# A nanobody against the loop surface of L1c

The surface this binder covers on L1c, a protein from Saccharomycetales, is mostly loops, bordered by helices and a short piece of strand. The binder is a nanobody, which presents three variable loops, CDR1 to CDR3, on a constant framework. Every structure and binding outcome here comes from computation, not measurement.

Target sequence: MAPNTSRKQKITKTFTVDVSSPVENGVFDPAAYAKYLIDHIKVEGAVGNLGNAVTVQENGSVVTVVSTTKFSGKYLKYLTKKYLKKNQLRDWIRFVSTKTNEYKLSFYQVTPEDEEEDEE

Starting binder: QVQLQESGGGLVQPGGSLRLSCAASGSTIKGSILGWYRQAPGKQREQVATILVNGKPLYADSVKGRFTISRDNAKNTVYLQMNSLKPEDTAVYYCNALTRISRYRIERSWGQGTQVTVSS

Here is the predicted structure of the unmutated complex.
Amino acid sequence: MAPNTSRKQKITKTFTVDVSSPVENGVFDPAAYAKYLIDHIKVEGAVGNLGNAVTVQENGSVVTVVSTTKFSGKYLKYLTKKYLKKNQLRDWIRFVSTKTNEYKLSFYQVTPEDEEEDEE
Amino acid sequence: QVQLQESGGGLVQPGGSLRLSCAASGSTIKGSILGWYRQAPGKQREQVATILVNGKPLYADSVKGRFTISRDNAKNTVYLQMNSLKPEDTAVYYCNALTRISRYRIERSWGQGTQVTVSS
């Protein structure tokens, strides 16, 4: 049986999603998005188990996730795309990485090319 | 390509009700995101209500519980039921449509506006 290993240091990561573009276009509620993340983020395999490990806050048009547990930008992207699909916004809004752990939701523009997929 | 025509504005006493209609032509609204915006003299146009493709409404805080947006895709029309009207609701109300015109292009269309005046 593996012992319950107490880590001396937890790594805190902060992720931000700037949702100003879809908000300015009148199609997005940052509080509803934040609530969706709170309700769907799994900690130790279970939703509704955030405790002190993950916090989600919205402040104006920026949604912030602070985590001391295993949580990735790829997981944030996955949950965000699920939320957009649930609201039939997936074809209107792209999830874009601006730099490490910083993202934005970008409403499509009138252009022949939208964007390439971001890596995280 | 979508052409929008608002109707139903007018003069009403505080506490009264109005129903705005926005008839669309040129193409179906079925796949569009629709909304109502308003602009009071000397102020910026602000979002009042939006109805997503799946029928989910979004409301400005100032109108929650008093206004109801709905859509009738068969009649190609979007509505705004305004109850418990206040002098602060006085504005020109504009219908708005977001329409995907191709995989990567979205077009925003505006109506001409209808005046709503709430005064004793």

Residues are numbered sequentially along each chain, not by an antibody scheme. Each variant is made from, and compared with, the current lead, which at first is the starting binder. All replacements are in the binder.

## Contacts around target G26, V27 and W92

Q: Up, down or flat: how does T50I/R100T affect predicted binding?

A: Sharply down. In the lead, T50 in CDR2 hydrogen-bonds to the backbone of target G26. R100 in CDR3 bonds to the backbone of target D91 and lies against W92. The variant cannot be docked reliably. Isoleucine has no hydroxyl to offer G26, but either replacement could be responsible.

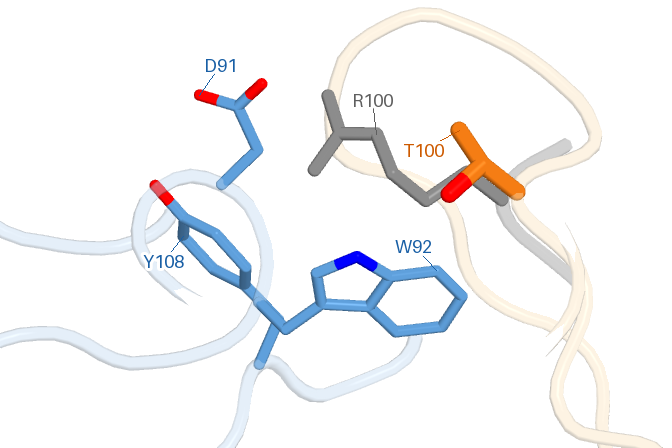
R100T near target D91, W92 and Y108, with the variant laid onto the earlier pose; close-ups show old side chains in gray, new ones in orange and target residues in blue. These views use one predicted model apiece and draw its polar contacts as dashes; the description keeps to bonds found in a majority of the models.

Q: Where is T50Y/L98F predicted to land relative to the current lead?

A: Far below it. The lead's T50 sits against target G26, and its L98, in CDR3, meets target W92 and F107. Both become larger aromatic residues, and no trustworthy arrangement emerges. Crowding at one site or both is a plausible cause.

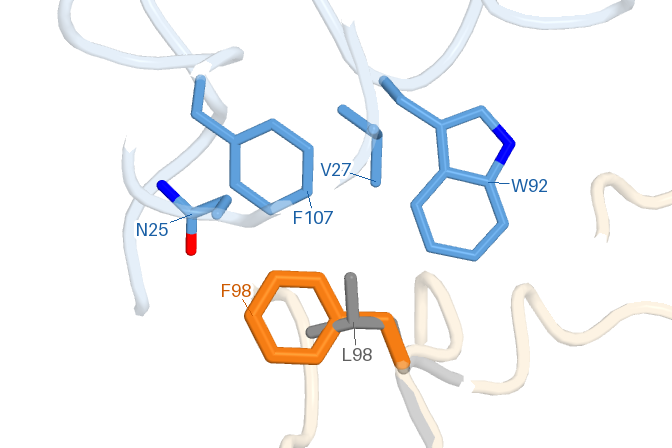
L98F near target N25, V27, W92 and F107, with the variant laid onto the earlier pose.

Q: True or false: I33W and the current lead are predicted to bind about equally?

A: False; the variant is expected to bind far worse. I33 in CDR1 nestles against target V27 and W92. With tryptophan there, the model finds no convincing complex, which suggests that the double ring is too bulky for this hydrophobic spot.

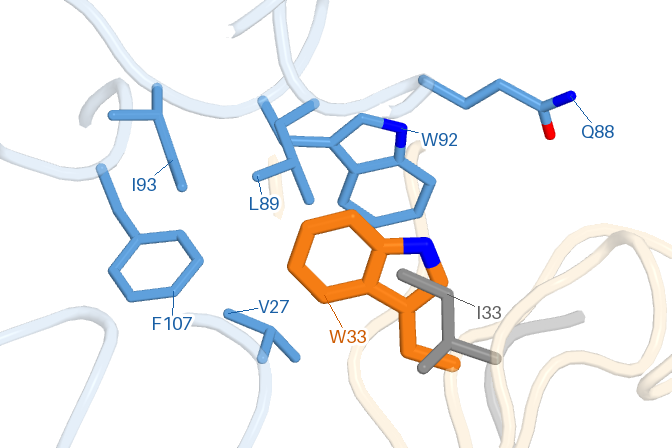
I33W with target V27, Q88, L89, W92, I93 and F107.

## CDR3 beside target D91

Q: How would R100N change the binder's modelled engagement with the target?

A: It leaves engagement about the same. Asparagine keeps the hydrogen bond to the backbone of target D91 and the contact with W92, though it no longer rests against D91. Arginine's length and charge seem dispensable here. The starting binder remains the lead.

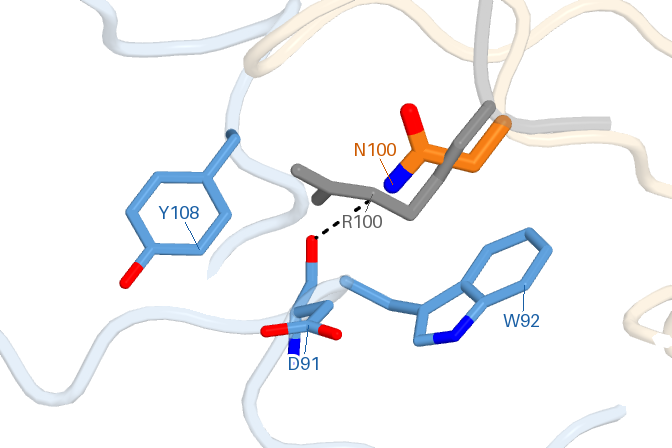
R100N with target D91, W92 and Y108.

Q: Does R100K/E107R move predicted binding up, down or neither?

A: Up. K100 retains the backbone bond to target D91 and the W92 contact. Also in CDR3, binder E107 has no steady partner, and its arginine replacement only grazes target T111. Reversing that charge may suit the target's acidic tail, but the contacts do not explain the gain or assign it to either replacement. This variant becomes the lead.

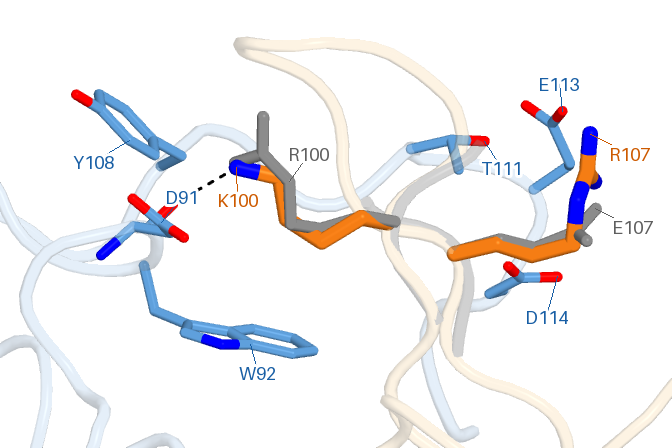
R100K/E107R near target D91, W92, Y108, T111, E113 and D114, with the old binder laid onto the new pose.

## CDR1 and CDR2 along target K86 to L89

Q: Where does I33L/R105K fall against the current lead in predicted binding?

A: Below it. L33 keeps target W92 but trades V27 for L89. In CDR3, R105 hydrogen-bonds to target Q109, which lysine only brushes. Binder Y104 gains a backbone bond to Q109, but binder Q47, L52 and N54 lose links to target G26, L89 and K86, respectively. The cost may come from this wider loosening and cannot be pinned on one replacement.

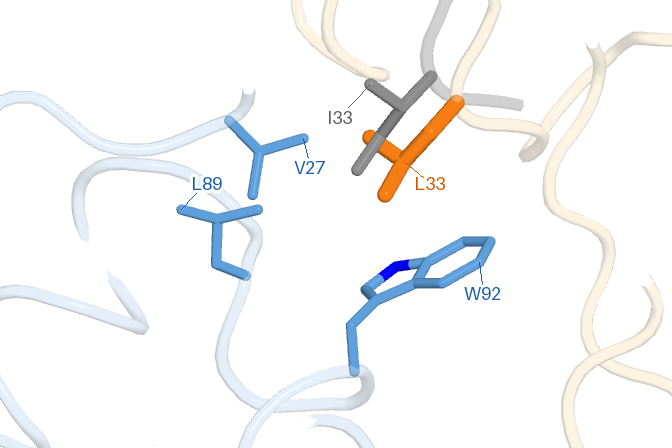
I33L with target V27, L89 and W92.

Q: Claim: N54Q and the current lead have about equal predicted affinity. True or false?

A: False; the variant is expected to bind worse. N54 in CDR2 hydrogen-bonds to the backbone of target K86 and leans on Q88. Glutamine keeps only the Q88 contact, and framework Q47 loses its bond to target G26. The extra methylene probably leaves the amide poorly placed.

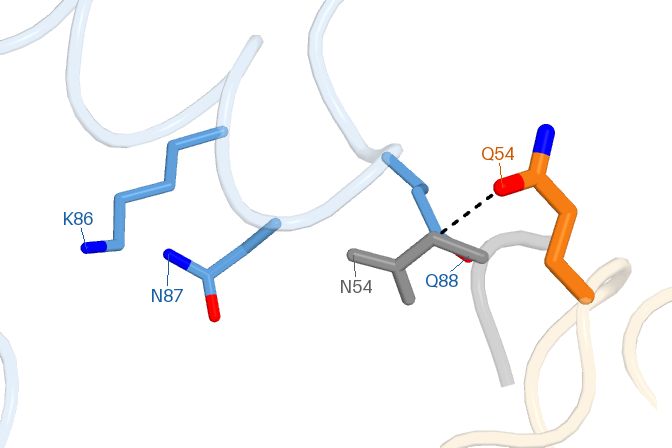
N54Q with target K86, N87 and Q88.

## CDR3 between target R90 and V110

Q: What would K100L/R108T do to modelled engagement?

A: It strengthens engagement. L100 gives up the hydrogen bond to target D91 and lies against both D91 and W92. At the end of CDR3, T108 bonds to target Q109, whereas R108 reaches N25.

The binder also shifts. Its R103 forms a salt bridge with target D91, despite nearing the like-charged R90. Binder N54, L98 and Y104 lose links to target K86, F107 and Y108, respectively. The benefit may lie in the new seating as a whole. Both replacements enter the lead.

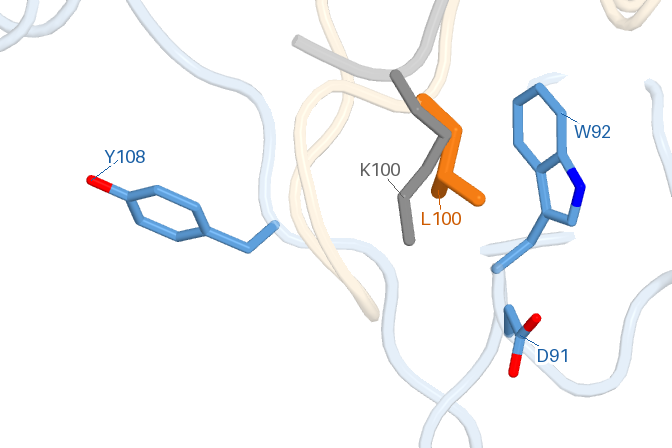
K100L with target D91, W92 and Y108.

Q: Up, down or flat: what is the predicted effect of I106Y on binding?

A: Up. Binder I106 in CDR3 touches target W92 and F107 and pairs its backbone with target Y108 and V110. Tyrosine keeps all this, extends the packing to target Y108 and Q109, and hydrogen-bonds to N25. A broad ring seems to fill this aromatic patch better.

In CDR2, V53 and N54 gain links to target Q88, and N54 recovers its bond to K86. Binder L58 leaves target F28, and binder Y104 loses a backbone bond to target Y108. Y106 joins the lead.

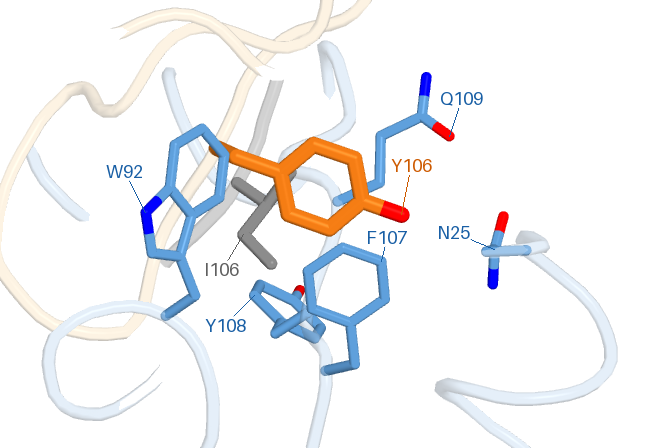
I106Y with target N25, W92, F107, Y108 and Q109.

Q: Where is Y104F expected to stand relative to the current lead?

A: On par. Removing this CDR3 hydroxyl costs a hydrogen bond to target R90. Phenylalanine still lies along target D91, I93 and R94 and keeps the backbone bond to D91, so the hydroxyl appears to add little. The lead keeps Y104.

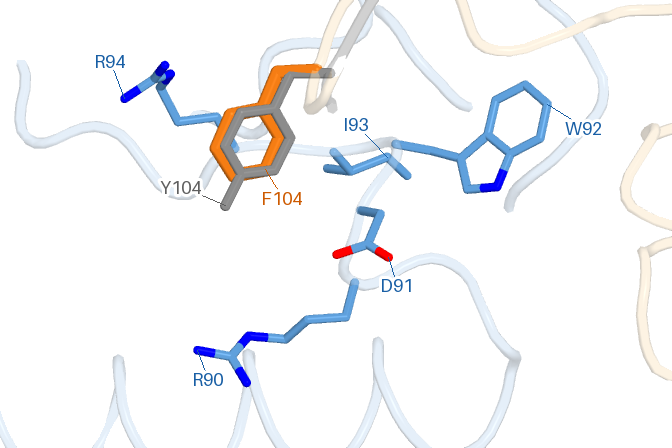
Y104F with target R90, D91, W92, I93 and R94.

## CDR2 and the target loop from G26 to D29

Q: True or false: T50I/N54D matches the current lead in predicted binding?

A: False; it is expected to bind far worse. The binder adopts a different pose, with I50 against target W92 and F107 instead of G26. D54 has no steady contact, whereas N54 bonds to target K86 and Q88. Neither new side chain can donate a hydrogen bond, which may explain the displacement. T50I has now appeared in both this failure and an earlier one, though never alone.

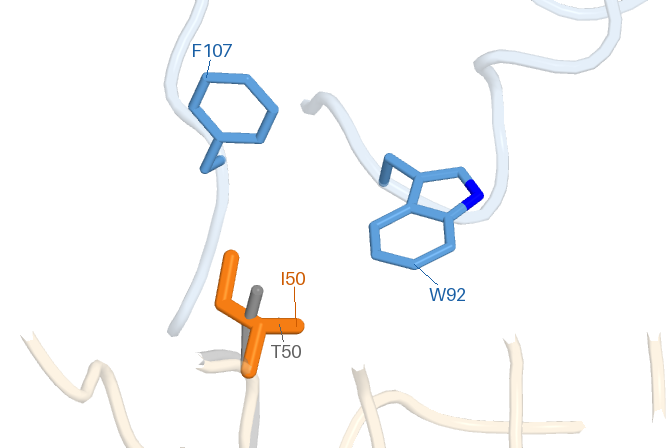
T50I near target W92 and F107, with the old binder laid onto the new pose.

Q: How would L58V alter modelled engagement?

A: It makes little difference. L58 in CDR2 rests on target V27, while the shorter valine only skims G26, V27 and F28. Binder Q47 also loses its bond to G26. These contacts seem to have some slack, and the lead stands.

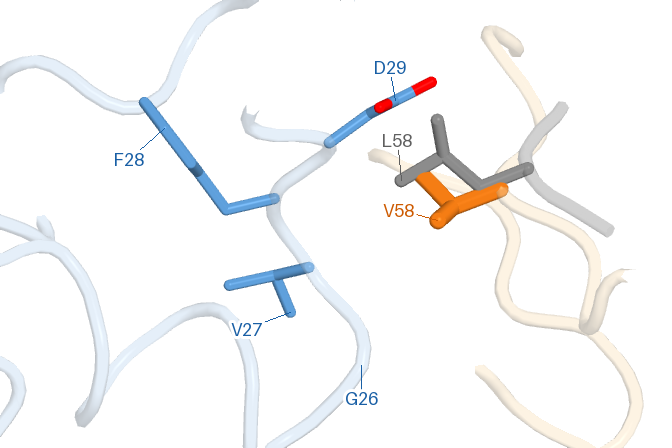
L58V with target G26, V27, F28 and D29.

Q: Is predicted binding up, down or flat with L52N/L58A?

A: Steeply down. In the lead, both CDR2 leucines cover target V27, and L52 also reaches L89. The variant has no dependable placement. Making one polar and trimming the other probably removes too much hydrophobic surface. The tolerance for V58 casts suspicion on L52N, but alanine is a deeper cut than valine.

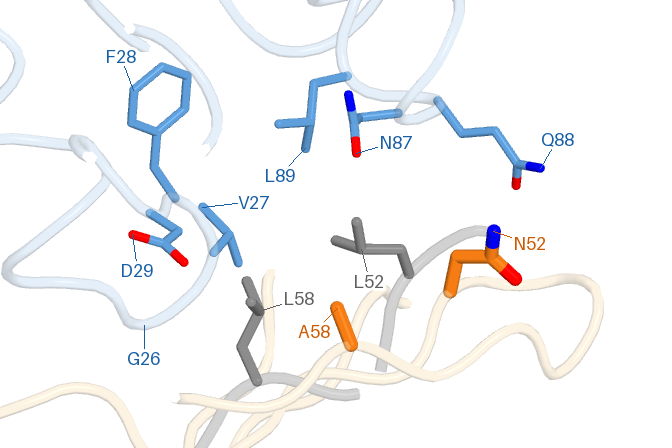
L52N/L58A with target G26, V27, F28, D29, N87, Q88 and L89.

Q: Where does the prediction place T50N against the current lead?

A: Level with it. Asparagine preserves threonine's bond to the backbone of target G26 and adds one to N25, while framework Y37 loses its own bond to N25. Binder L58 picks up target F28 and D29. Given the failed variants carrying isoleucine or tyrosine, position 50 appears to prefer a small hydrogen-bond donor. T50 stays.

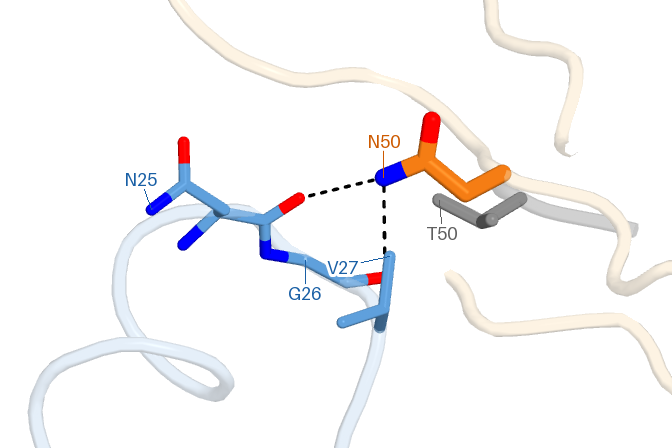
T50N with target N25, G26 and V27.

## Loop contacts at target V110, Q88 and R90

Q: Claim: I101V and the current lead are predicted to bind about equally. True or false?

A: True. I101 in CDR3 sits against target V110, and valine, a carbon shorter, only just reaches it. The contact seems to contribute little, and the lead is unchanged.

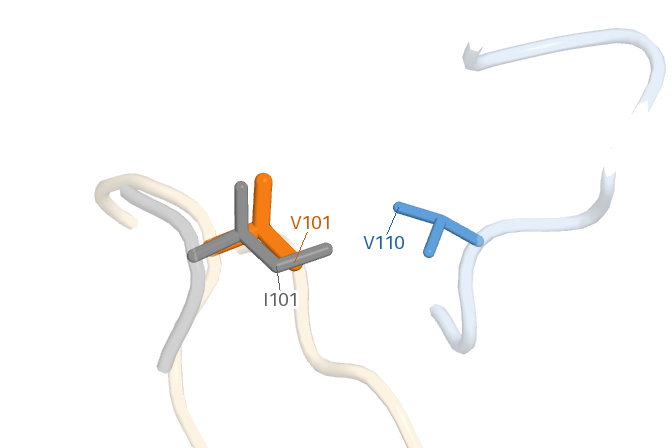
I101V with target V110.

Q: What does V53I do to predicted engagement?

A: It leaves engagement much as it is. This CDR2 residue keeps its contact with target Q88 and extends to W92, while binder L58 regains target F28. The added contacts bring no clear benefit, so V53 remains.

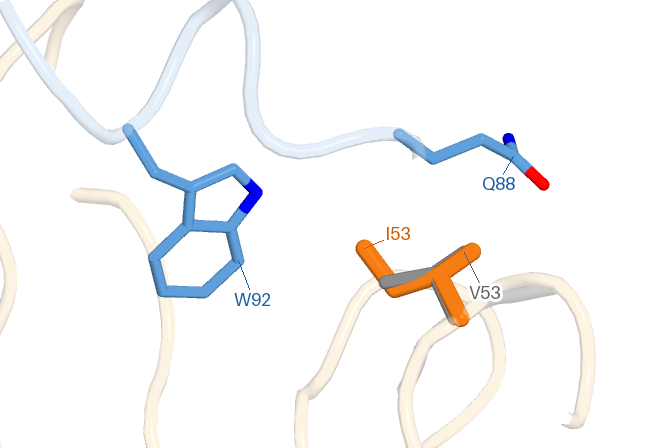
V53I with target Q88 and W92.

Q: Up, down or flat: how does Y104R/Y106Q affect predicted binding?

A: Far down. R104 loses tyrosine's backbone bond to target D91 and its packing along D91, I93 and R94. It meets target Y108 instead and sits near the positive R90. Q106 still touches target W92 and F107 but loses the bonds to N25, Y108 and V110. Binder Q47, L52 and N54 shed contacts too. Charge repulsion and the missing rings could each contribute.

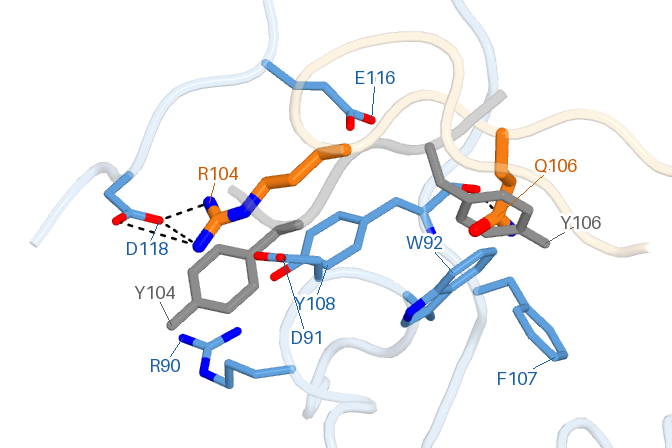
Y104R/Y106Q with target R90, D91, W92, F107, Y108, E116 and D118.

Q: Where is Y104L predicted to land relative to the current lead?

A: On par. Leucine keeps the backbone bond to target D91 and lies against W92, I93 and R94, so position 104 apparently needs no ring. The bond to target R90 disappears, as does the one from binder Y106 to target N25. That hints that the advantage of Y106 lies more in its packing than in its hydroxyl. The lead is retained.

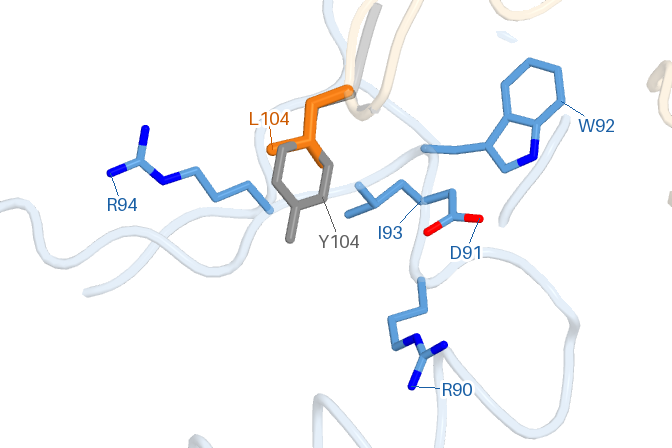
Y104L with target R90, D91, W92, I93 and R94.

## What this target wants

The best design carries R100L/I106Y/E107R/R108T, all in CDR3, and is predicted to bind far better than the start, with a confidently modelled interface.

Final binder: QVQLQESGGGLVQPGGSLRLSCAASGSTIKGSILGWYRQAPGKQREQVATILVNGKPLYADSVKGRFTISRDNAKNTVYLQMNSLKPEDTAVYYCNALTLISRYRYRTSWGQGTQVTVSS

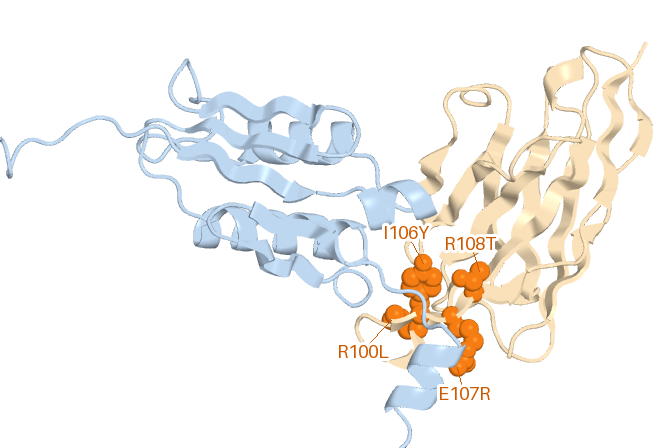
The final complex, with the target in pale blue, the binder in pale orange and side chains that differ from the start as orange spheres.

The predictions favor hydrophobic cover over target V27, L89, W92 and F107, supplied by binder I33, L52, L58, L98, L100 and Y106. Tyrosine at 106 is the only replacement that improves predicted binding alone. L100 and T108 are supported as a pair, and R107 only in combination with a change at 100.

Around this core, they favor compact polar side chains that reach the target's backbone: threonine or asparagine at binder position 50 for G26, and asparagine at 54 for K86. Position 104 accepts tyrosine, phenylalanine or leucine, each preserving the backbone bond to target D91. In the final model, binder R103, R105 and R107 form salt bridges with target D91, D118 and E115, respectively, though their separate value is untested. Conservative replacements at binder positions 53, 58 and 101 make little difference.

The predictions argue against tryptophan at binder position 33 and glutamine at 54. With less certainty, because these changes come in pairs, they also disfavor isoleucine or tyrosine at 50, stripping hydrophobic surface from 52 and 58, and combining a positive charge at 104 with loss of the ring at 106.